# Tuning a nanobody interface against a MORN repeat protein

The target is a MORN repeat protein from Paramecium primaurelia, possibly one domain of it: MGNCTTENLQQYENVEFTEGDTYEGEMENGFAEGWGIYTRKNGDQYIGWWHNGFQHGIGKEIFADKTEYEGTFVEGKKHGKGKITFPNGSSYEGHFQKDSFSGEGVYIYPNGMKLIVWQVDQQQKRRQCIDCI

The starting binder is a nanobody (VHH): EVQLQASGGGFVQPGGSLRLSCAASGATSGSLLIGWFRQAPGKEREFVSAISFFIGEQHYYADSVKGRFTISRDNSKNTVYLQMNSLRAEDTATYYCAWAGRDEGGLIRIYWGQGTQVTVSS

This is the structural model for those sequences.
């Protein structure tokens, strides 16, 4: 457990959620709250906003396999507007719900080909391209 | 290596204004966030305001400074500013500029500038 000194540009040193993980940022009642960077032992990282210990608001995730997401989070899950880029160079930009593609978006294949995606969950009135993912 | 030079602090009466600046040099092309934190004597460092570049440029403010502080950026220089209006005694603190971005290994890191003192007192 680390403390900042009042006279230095101190990061929150030695703040760990799990052995080997680090967190640098704001906290409230022992949970991440506000702005912060979390780094897992395996190198996965999140930088952005937090609420009650969960990723919440705008942020960016970078995974050790080089998958990247930037956009909105709600309760630790991708939700709202965002963009995900996969290791093979493909990407999706559009809406997310609970970590899944949702609503409208654009999927880009590694060769640059684009597919416009529409989804209406309950009524399925719009075409959804499942084989594009 | 990213280096941050903060300036613009000083002594001001309540209700007054100050403008802080932070000039960044080094690897600013990988910027994810640049902004301001502050630390008052006996308190923990707290977020003040930042510009993020996750999905386009977004500006953020702590609730305690909304409507009084404005963050901005000079695109022709790697410089961010914090315009602080309607200053109050509780704004007295050392203000630190911070830049977060990716290092050459792809990991996100935070770099801190030197502090600049803001004192609001009658």
């Amino acid at each position: 457990m680390g403390n900042c000194t009042t006279e230095n540009l101190q990061q929150y040193e030695n703040v760990e959620f799990t052995e080997g993980d680090t967190y640098e940022g704001e906290m409230e009642n022992g949970f991440a709250e506000g702005w912060g960077i979390y780094t897992r032992k395996n190198g996965d990282q999140y930088i952005g906003w937090w609420h009650n210990g969960f990723q919440h608001g705008i942020g960016k995730e970078i995974f050790a396999d080089k998958t990247e997401y930037e956009g909105t989070f709600v309760e630790g899950k991708k939700h709202g507007k965002g963009k995900i880029t996969f290791p093979n160079g493909s990407s999706y930009e559009g809406h997310f719900q609970k970590d899944s593609f949702s609503g409208e978006g654009v999927y880009i294949y590694p060769n640059g080909m684009k597919l416009i995606v529409w989804q209406v969950d309950q009524q399925q009135k719009r075409r959804q391209c499942i084989d594009c993912i | 290596e990213v280096q941050l030079q903060a300036s613009g602090g000083g002594f001001v009466q309540p209700g007054g204004s100050l403008r802080l600046s932070c000039a960044a040099s080094g690897a600013t092309s990988g910027s994810l966030l640049i902004g301001w934190f502050r630390q008052a004597p006996g308190k923990e460092r707290e977020f003040v305001s930042a510009i993020s570049f996750f999905i386009g440029e977004q500006h953020y403010y702590a609730d305690s400074v909304k409507g009084r502080f404005t963050i901005s950026r000079d695109n022709s220089k790697n410089t961010v500013y914090l315009q602080m209006n309607s200053l109050r005694a509780e704004d007295t603190a050392t203000y630190y500029c911070a830049w977060a971005g990716r290092d050459e290994g792809g990991l996100i890191r935070i770099y801190w500038g030197q502090g600049t003192q803001v004192t609001v007192s009658s």

The site lies across the target's strands. It combines nonpolar side chains, including Trp35, Ile37, Ile47, Ile58 and Ile62, with polar and charged ones such as Glu24, Gln45, Lys60 and Glu70. The nanobody meets it with all three CDR loops and part of its framework. Residues are numbered sequentially along each chain, not by an antibody scheme.

All structures and all verdicts on binding here come from computation, not from experiment. Each mutant is built on the best design so far and compared with it, and only advantageous mutants are carried forward.

## Where CDR1 and CDR2 meet the strands

Ile55Arg, in CDR2, is predicted to be tolerated, leaving the design about where it was. Like isoleucine, arginine lies against target Glu70, Gly71 and Gly82, and it adds a backbone hydrogen bond to Glu70 and a salt bridge with Glu93. The cost of desolvating and ordering a long charged side chain may cancel those gains. Ile55 stays.

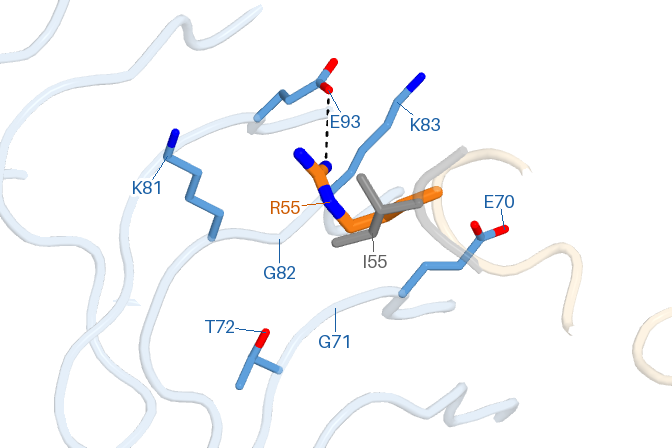
Ile55Arg beside target Glu70, Gly71, Gly82 and Glu93, with the old side chain in gray, the new one in orange and target residues in blue. The close-ups each come from a single predicted structure, whose polar contacts are dashed; the description keeps to bonds found in a majority of the models.

In CDR1, Leu32Gly is predicted to be damaging. Leucine rests on target Lys60, whereas glycine makes no lasting contact. Elsewhere, binder Leu33 gains packing on target Ile47, and binder Ile108 loses its packing on target Gln45. The hydrocarbon stem of a lysine is a useful surface for a nonpolar side chain, and giving it up probably contributes to the loss. Glycine may also loosen the loop.

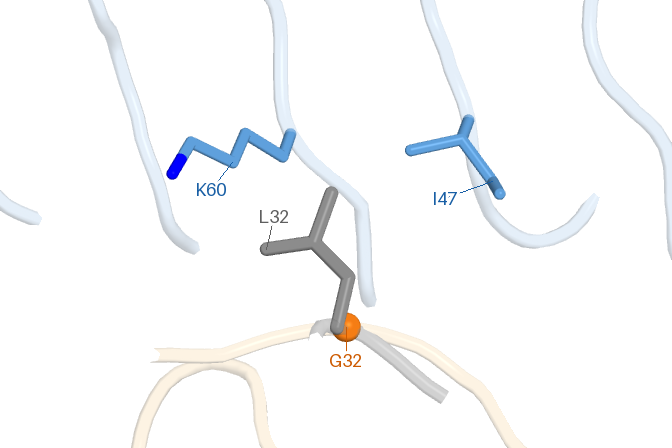
Leu32Gly with target Ile47 and Lys60.

The mutant Leu33Tyr+Phe54Ser+Arg102Ile is predicted to be damaging. Binder residue 33 leaves target Trp35 for Ile47 and Gly48, forming a hydrogen bond to the Ile47 backbone. Binder Phe54 covers target Ile47, Ile58, Gly59 and Lys60, but serine reaches only Glu70. In CDR3, Ile102 keeps the arginine's contact with target Ile62 and forfeits its salt bridge with Glu68. Lost aromatic packing and a lost ion pair are both plausible causes, and this mutant cannot separate the substitutions.

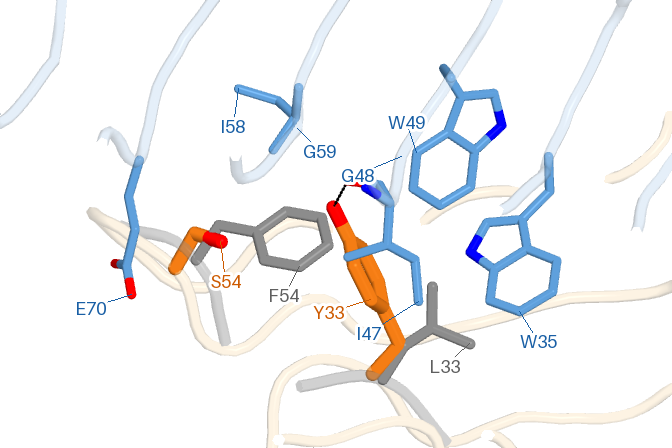
Phe54Ser and Leu33Tyr among target Trp35, Ile47, Gly48, Ile58 and Glu70.

Phe54Trp+Ile55Arg+Ala100Phe is predicted to be severely damaging. The nanobody can no longer be placed reliably on the target, so there are no new contacts to interpret. Because Ile55Arg alone is tolerated, suspicion falls on the added bulk at binder positions 54 and 100, both near target Ile47, though crowding remains a guess.

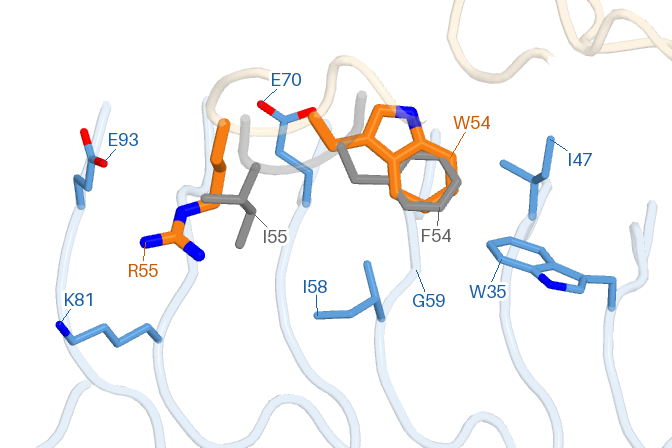
Phe54Trp and Ile55Arg with target Ile47, Ile58, Glu70 and Glu93.

## The surface around target Trp35, Ile37 and Ile47

Ala100Ile, in CDR3, is predicted to be damaging. Alanine only grazes target Trp35 and Ile47, while isoleucine presses against both and against Ile37. The contacts alone do not explain the result. A branched side chain may need more room than this position offers, so extra contact need not mean a better fit.

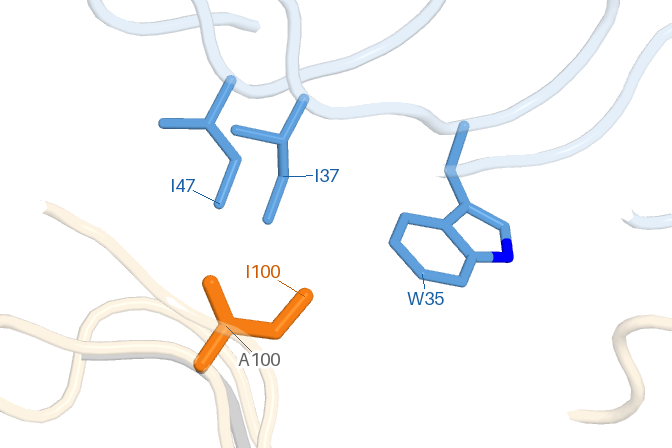
Ala100Ile facing target Trp35, Ile37 and Ile47.

Together, Phe54Met+Ile108Thr+Ile110Val are predicted to be tolerated, with no clear gain. Methionine retains target Ile58, Gly59 and Lys60 and trades Ile47 for Glu70. Threonine preserves the backbone hydrogen bond to target Gln45 and the packing on Ile47, but no longer packs against Gln45 or Ile62. Valine touches target Glu24, Trp35 and Ile37, as isoleucine does. New contacts from binder Leu32, Phe37 and Gln58 may offset the losses. None of the substitutions is kept.

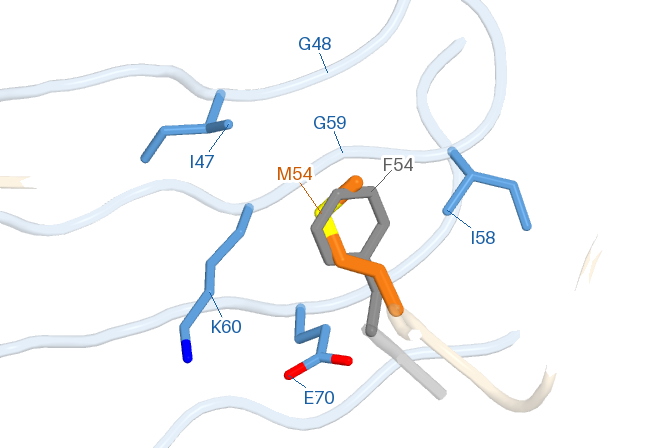
Phe54Met with target Ile47, Ile58, Gly59, Lys60 and Glu70.

Ile110Trp, in CDR3, is predicted to be advantageous, and the mutant becomes the best design so far. Tryptophan keeps the contacts with target Glu24, Trp35 and Ile37 and adds a hydrogen bond to the Glu24 backbone. Its indole offers both a broad nonpolar face and an NH donor, which probably suits a patch where greasy side chains adjoin accessible backbone. The framework adjusts too: binder Phe37 reaches target Glu26, and binder Phe47 shifts from target Trp49 to Trp35. Binder Leu32 now meets target Ile47, and binder Arg102 is no longer close to the like charge of target Lys60.

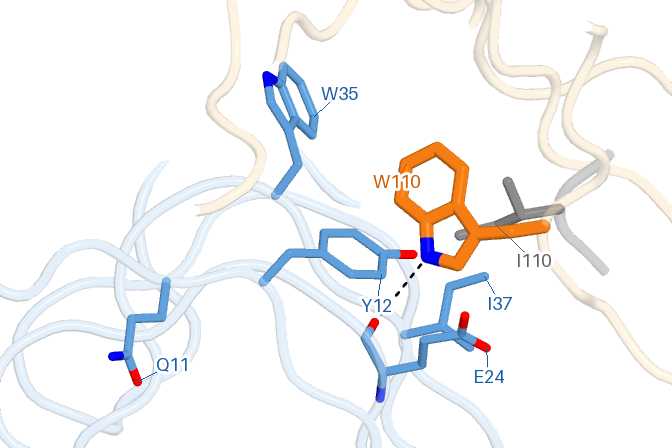
Ile110Trp with target Tyr12, Glu24, Trp35 and Ile37.

Against this design, Leu107Ile+Ile108Val+Trp110Ile is predicted to be strongly damaging. Binder residue 107 nearly loses touch with target Gln45. Binder Val108 keeps the backbone hydrogen bond to Gln45 and exchanges target Ile62 for Ile37. Returning position 110 to isoleucine removes the hydrogen bond to target Glu24, and binder Arg102 again sits near target Lys60. Undoing the tryptophan likely explains part of the loss, but the share of the other substitutions is unknown.

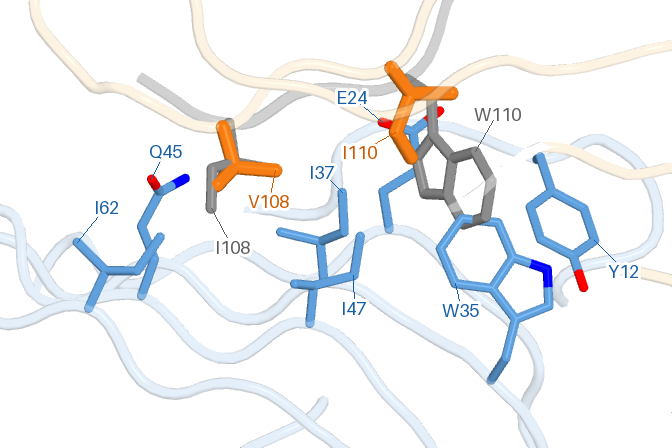
Ile108Val and Trp110Ile with target Glu24, Trp35, Ile37, Gln45 and Ile47.

Leu32Tyr is predicted to be tolerated, and Leu32 remains. In the best design so far, this CDR1 leucine lies on target Ile47, and tyrosine spans both Ile47 and Lys60. Read alongside the glycine mutant, this suggests that the position benefits from a substantial side chain but gains little from going beyond leucine.

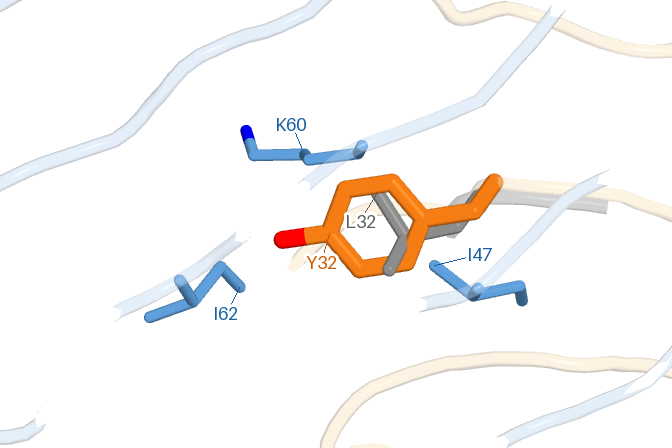
Leu32Tyr next to target Ile47, Lys60 and Ile62.

The substitution Ala100Gly is predicted to be tolerated, with little net change. Alanine brushes target Ile37 and Ile47, and glycine brushes only Ile47, while binder Ile108 picks up target Ile37. The methyl group seems to contribute little. Since isoleucine fares worse here, small size appears to be what matters. Ala100 stays.

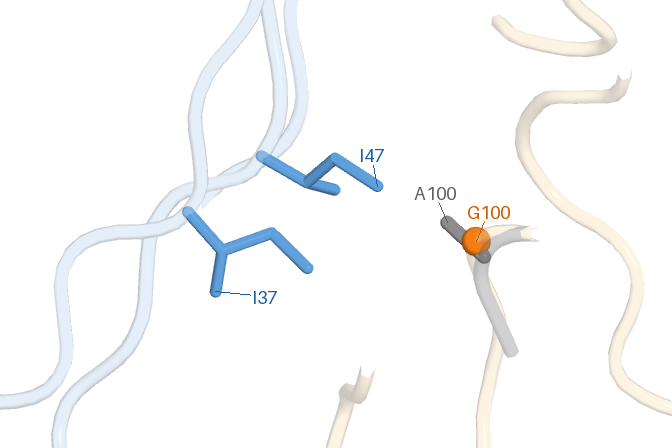
Ala100Gly with target Ile37 and Ile47.

Phe53Leu+Ile108Ala+Trp110Arg is predicted to be severely damaging. No trustworthy bound arrangement emerges, so only the old contacts offer clues. Binder Phe53, in CDR2, hardly reaches target Glu70, whereas binder Ile108 and Trp110 both pack and form hydrogen bonds. Placing a charge against target Trp35 and Ile37 could be costly, even with Glu24 nearby, but the arginine is not tested alone.

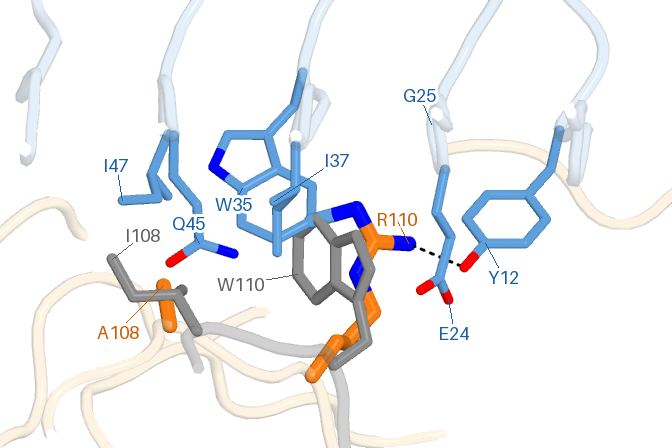
Trp110Arg and Ile108Ala with target Glu24, Trp35, Ile37, Gln45 and Ile47.

## CDR2 near target Glu70 and CDR3 near target Gln45

Phe54Asn is predicted to be strongly damaging. The phenyl ring covers target Ile47, Ile58, Gly59 and Lys60. Asparagine packs only against Ile58 and Glu70, although it forms a hydrogen bond to the Gly59 backbone. A glycine in a strand leaves space that a ring can fill, and a small amide apparently cannot replace that nonpolar burial, even with a hydrogen bond.

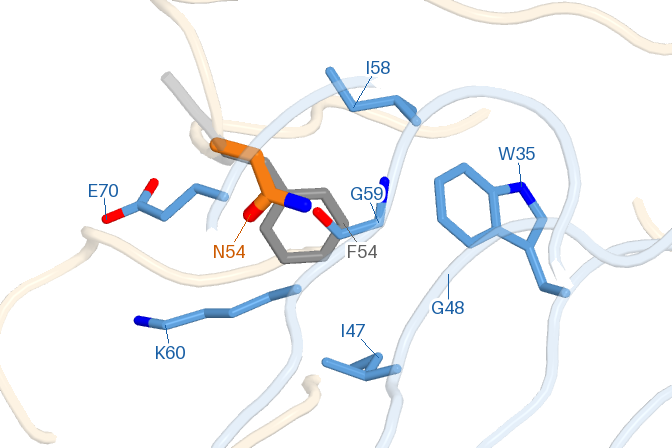
Phe54Asn with target Ile47, Ile58, Gly59, Lys60 and Glu70.

In CDR3, Leu107His is predicted to be tolerated, and it is not carried forward. Histidine leans on target Gln45 just as leucine does. A contact with a polar glutamine probably depends little on hydrophobicity, so either side chain can serve.

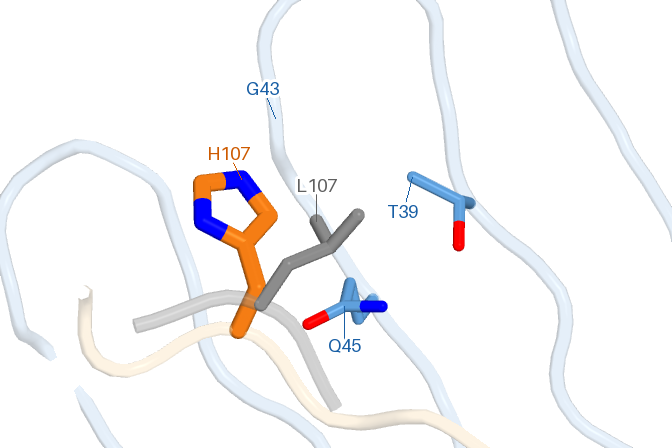
Leu107His near target Thr39, Gly43 and Gln45.

Ile55Leu is predicted to be advantageous and joins Trp110 in the best design so far. In this background isoleucine touches target Glu70 and Gly82, while leucine lies against Glu70, Gly71 and Lys81. The two side chains are isomers, so shape is the likely difference: moving the branch away from the backbone may let leucine settle against the stems of the charged residues. Farther away, binder Phe47 regains target Trp49 and binder Ile108 gains target Ile37, while binder Glu44 loses target Gln11.

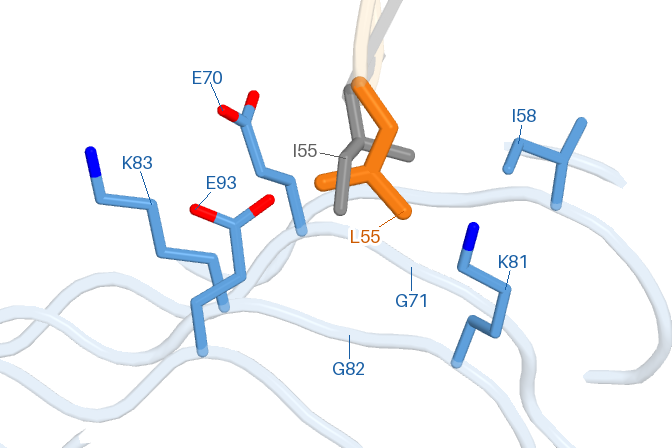
Ile55Leu with target Glu70, Gly71, Lys81 and Gly82.

The combination Leu33Ile+Ile108Ala+Arg109Tyr is predicted to be advantageous, and all three substitutions are carried forward. Binder residue 33 still rests on target Trp35, and binder residue 109 still only skims target Ile37. Alanine at 108 sheds packing on target Ile37, Gln45 and Ile62, yet keeps Ile47 and the backbone hydrogen bond to Gln45. These local contacts do not account for the gain. The nanobody may seat differently, since binder Phe54 now touches target Glu70, binder Leu55 forms a backbone hydrogen bond to it, and binder Glu44 regains target Gln11. No single substitution can take the credit.

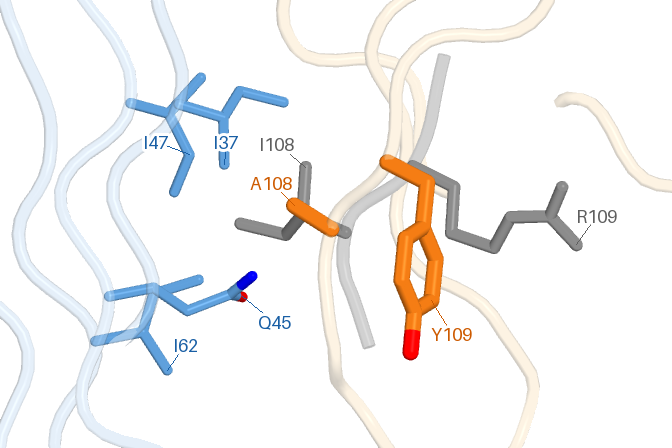
Ile108Ala and Arg109Tyr with target Ile37, Gln45, Ile47 and Ile62.

Leu55Glu is predicted to be damaging. The backbone hydrogen bond to target Glu70 survives, but the packing on Glu70, Gly71, Lys81 and Gly82 disappears, and the new carboxylate sits close to target Glu93. Lost packing and charge repulsion probably outweigh a hydrogen bond gained between binder Trp112 and target Tyr12. This fits the tolerated arginine, which keeps its packing and pairs with Glu93.

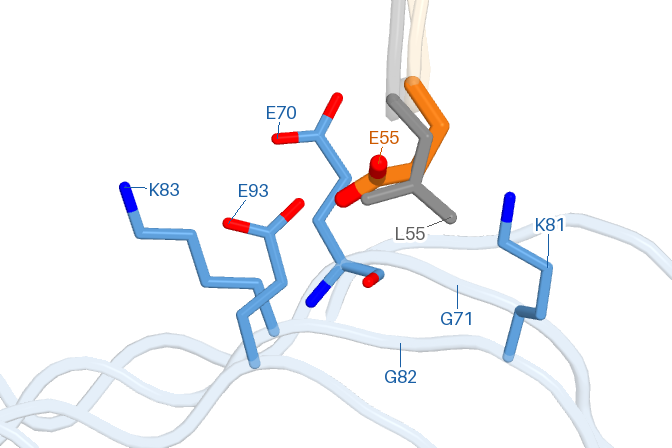
Leu55Glu with target Glu70, Gly71, Lys81, Gly82 and Glu93.

Phe54Ala is predicted to be severely damaging. Phenylalanine now spans target Ile47, Ile58, Gly59, Lys60 and Glu70, of which alanine retains only Ile58. Because alanine brings no polar group, the result points to lost nonpolar coverage as the problem it shares with asparagine.

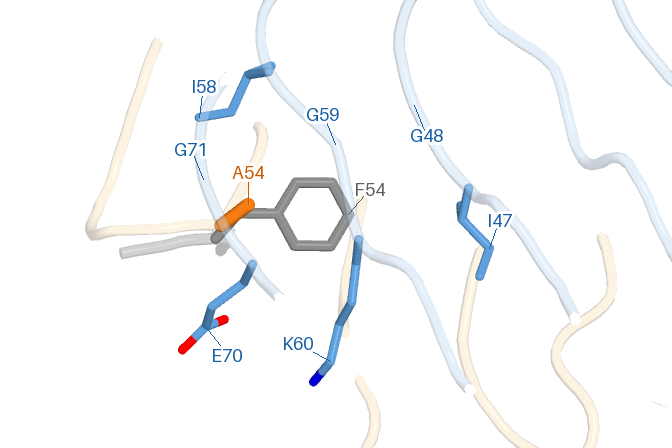
Phe54Ala with target Ile47, Ile58, Gly59, Lys60 and Glu70.

## The whole interface

The best design overall carries Leu33Ile+Ile55Leu+Ile108Ala+Arg109Tyr+Ile110Trp. It is predicted to be far better than the starting nanobody, and its interface is modelled with confidence.

Its sequence is: EVQLQASGGGFVQPGGSLRLSCAASGATSGSLIIGWFRQAPGKEREFVSAISFFLGEQHYYADSVKGRFTISRDNSKNTVYLQMNSLRAEDTATYYCAWAGRDEGGLAYWYWGQGTQVTVSS

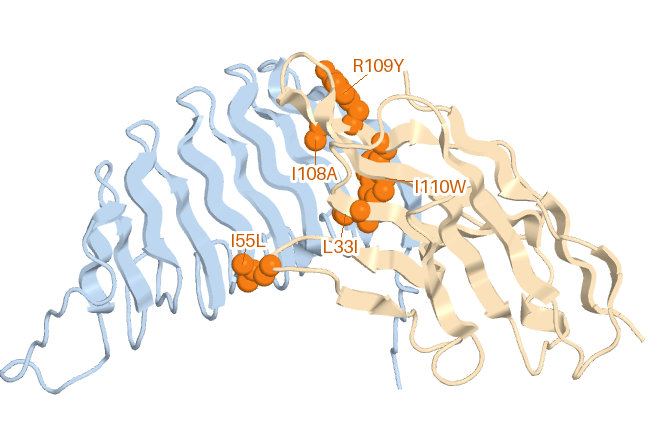
The final complex, with the target in pale blue, the binder in pale orange and the side chains that differ from the start as orange spheres.

The predictions favor a binder with aromatic anchors in CDR2 and CDR3. Binder Phe54 covers the target surface around Ile47, Ile58 and Gly59, and the only tolerated alternative tried is methionine, within a combined mutant. Binder Trp110 covers target Trp35 and Ile37 while bonding to the Glu24 backbone. Binder position 55 does best with leucine, and position 32 suits a sizeable side chain such as leucine or tyrosine.

Elsewhere in CDR3, the predictions favor alanine or glycine at position 100 and accept leucine or histidine at 107. Position 108 bonds to target Gln45 through its backbone and can be as small as alanine, at least alongside Ile33 and Tyr109.

They disfavor small or polar residues at binder position 54, glycine at 32, bulk at 100 and a negative charge at 55 near target Glu93. Both combined mutants that replace Trp110 also fare badly. On this target, a new hydrogen bond or salt bridge is not expected to be enough by itself, and the favored designs keep well-fitted nonpolar packing at the anchors.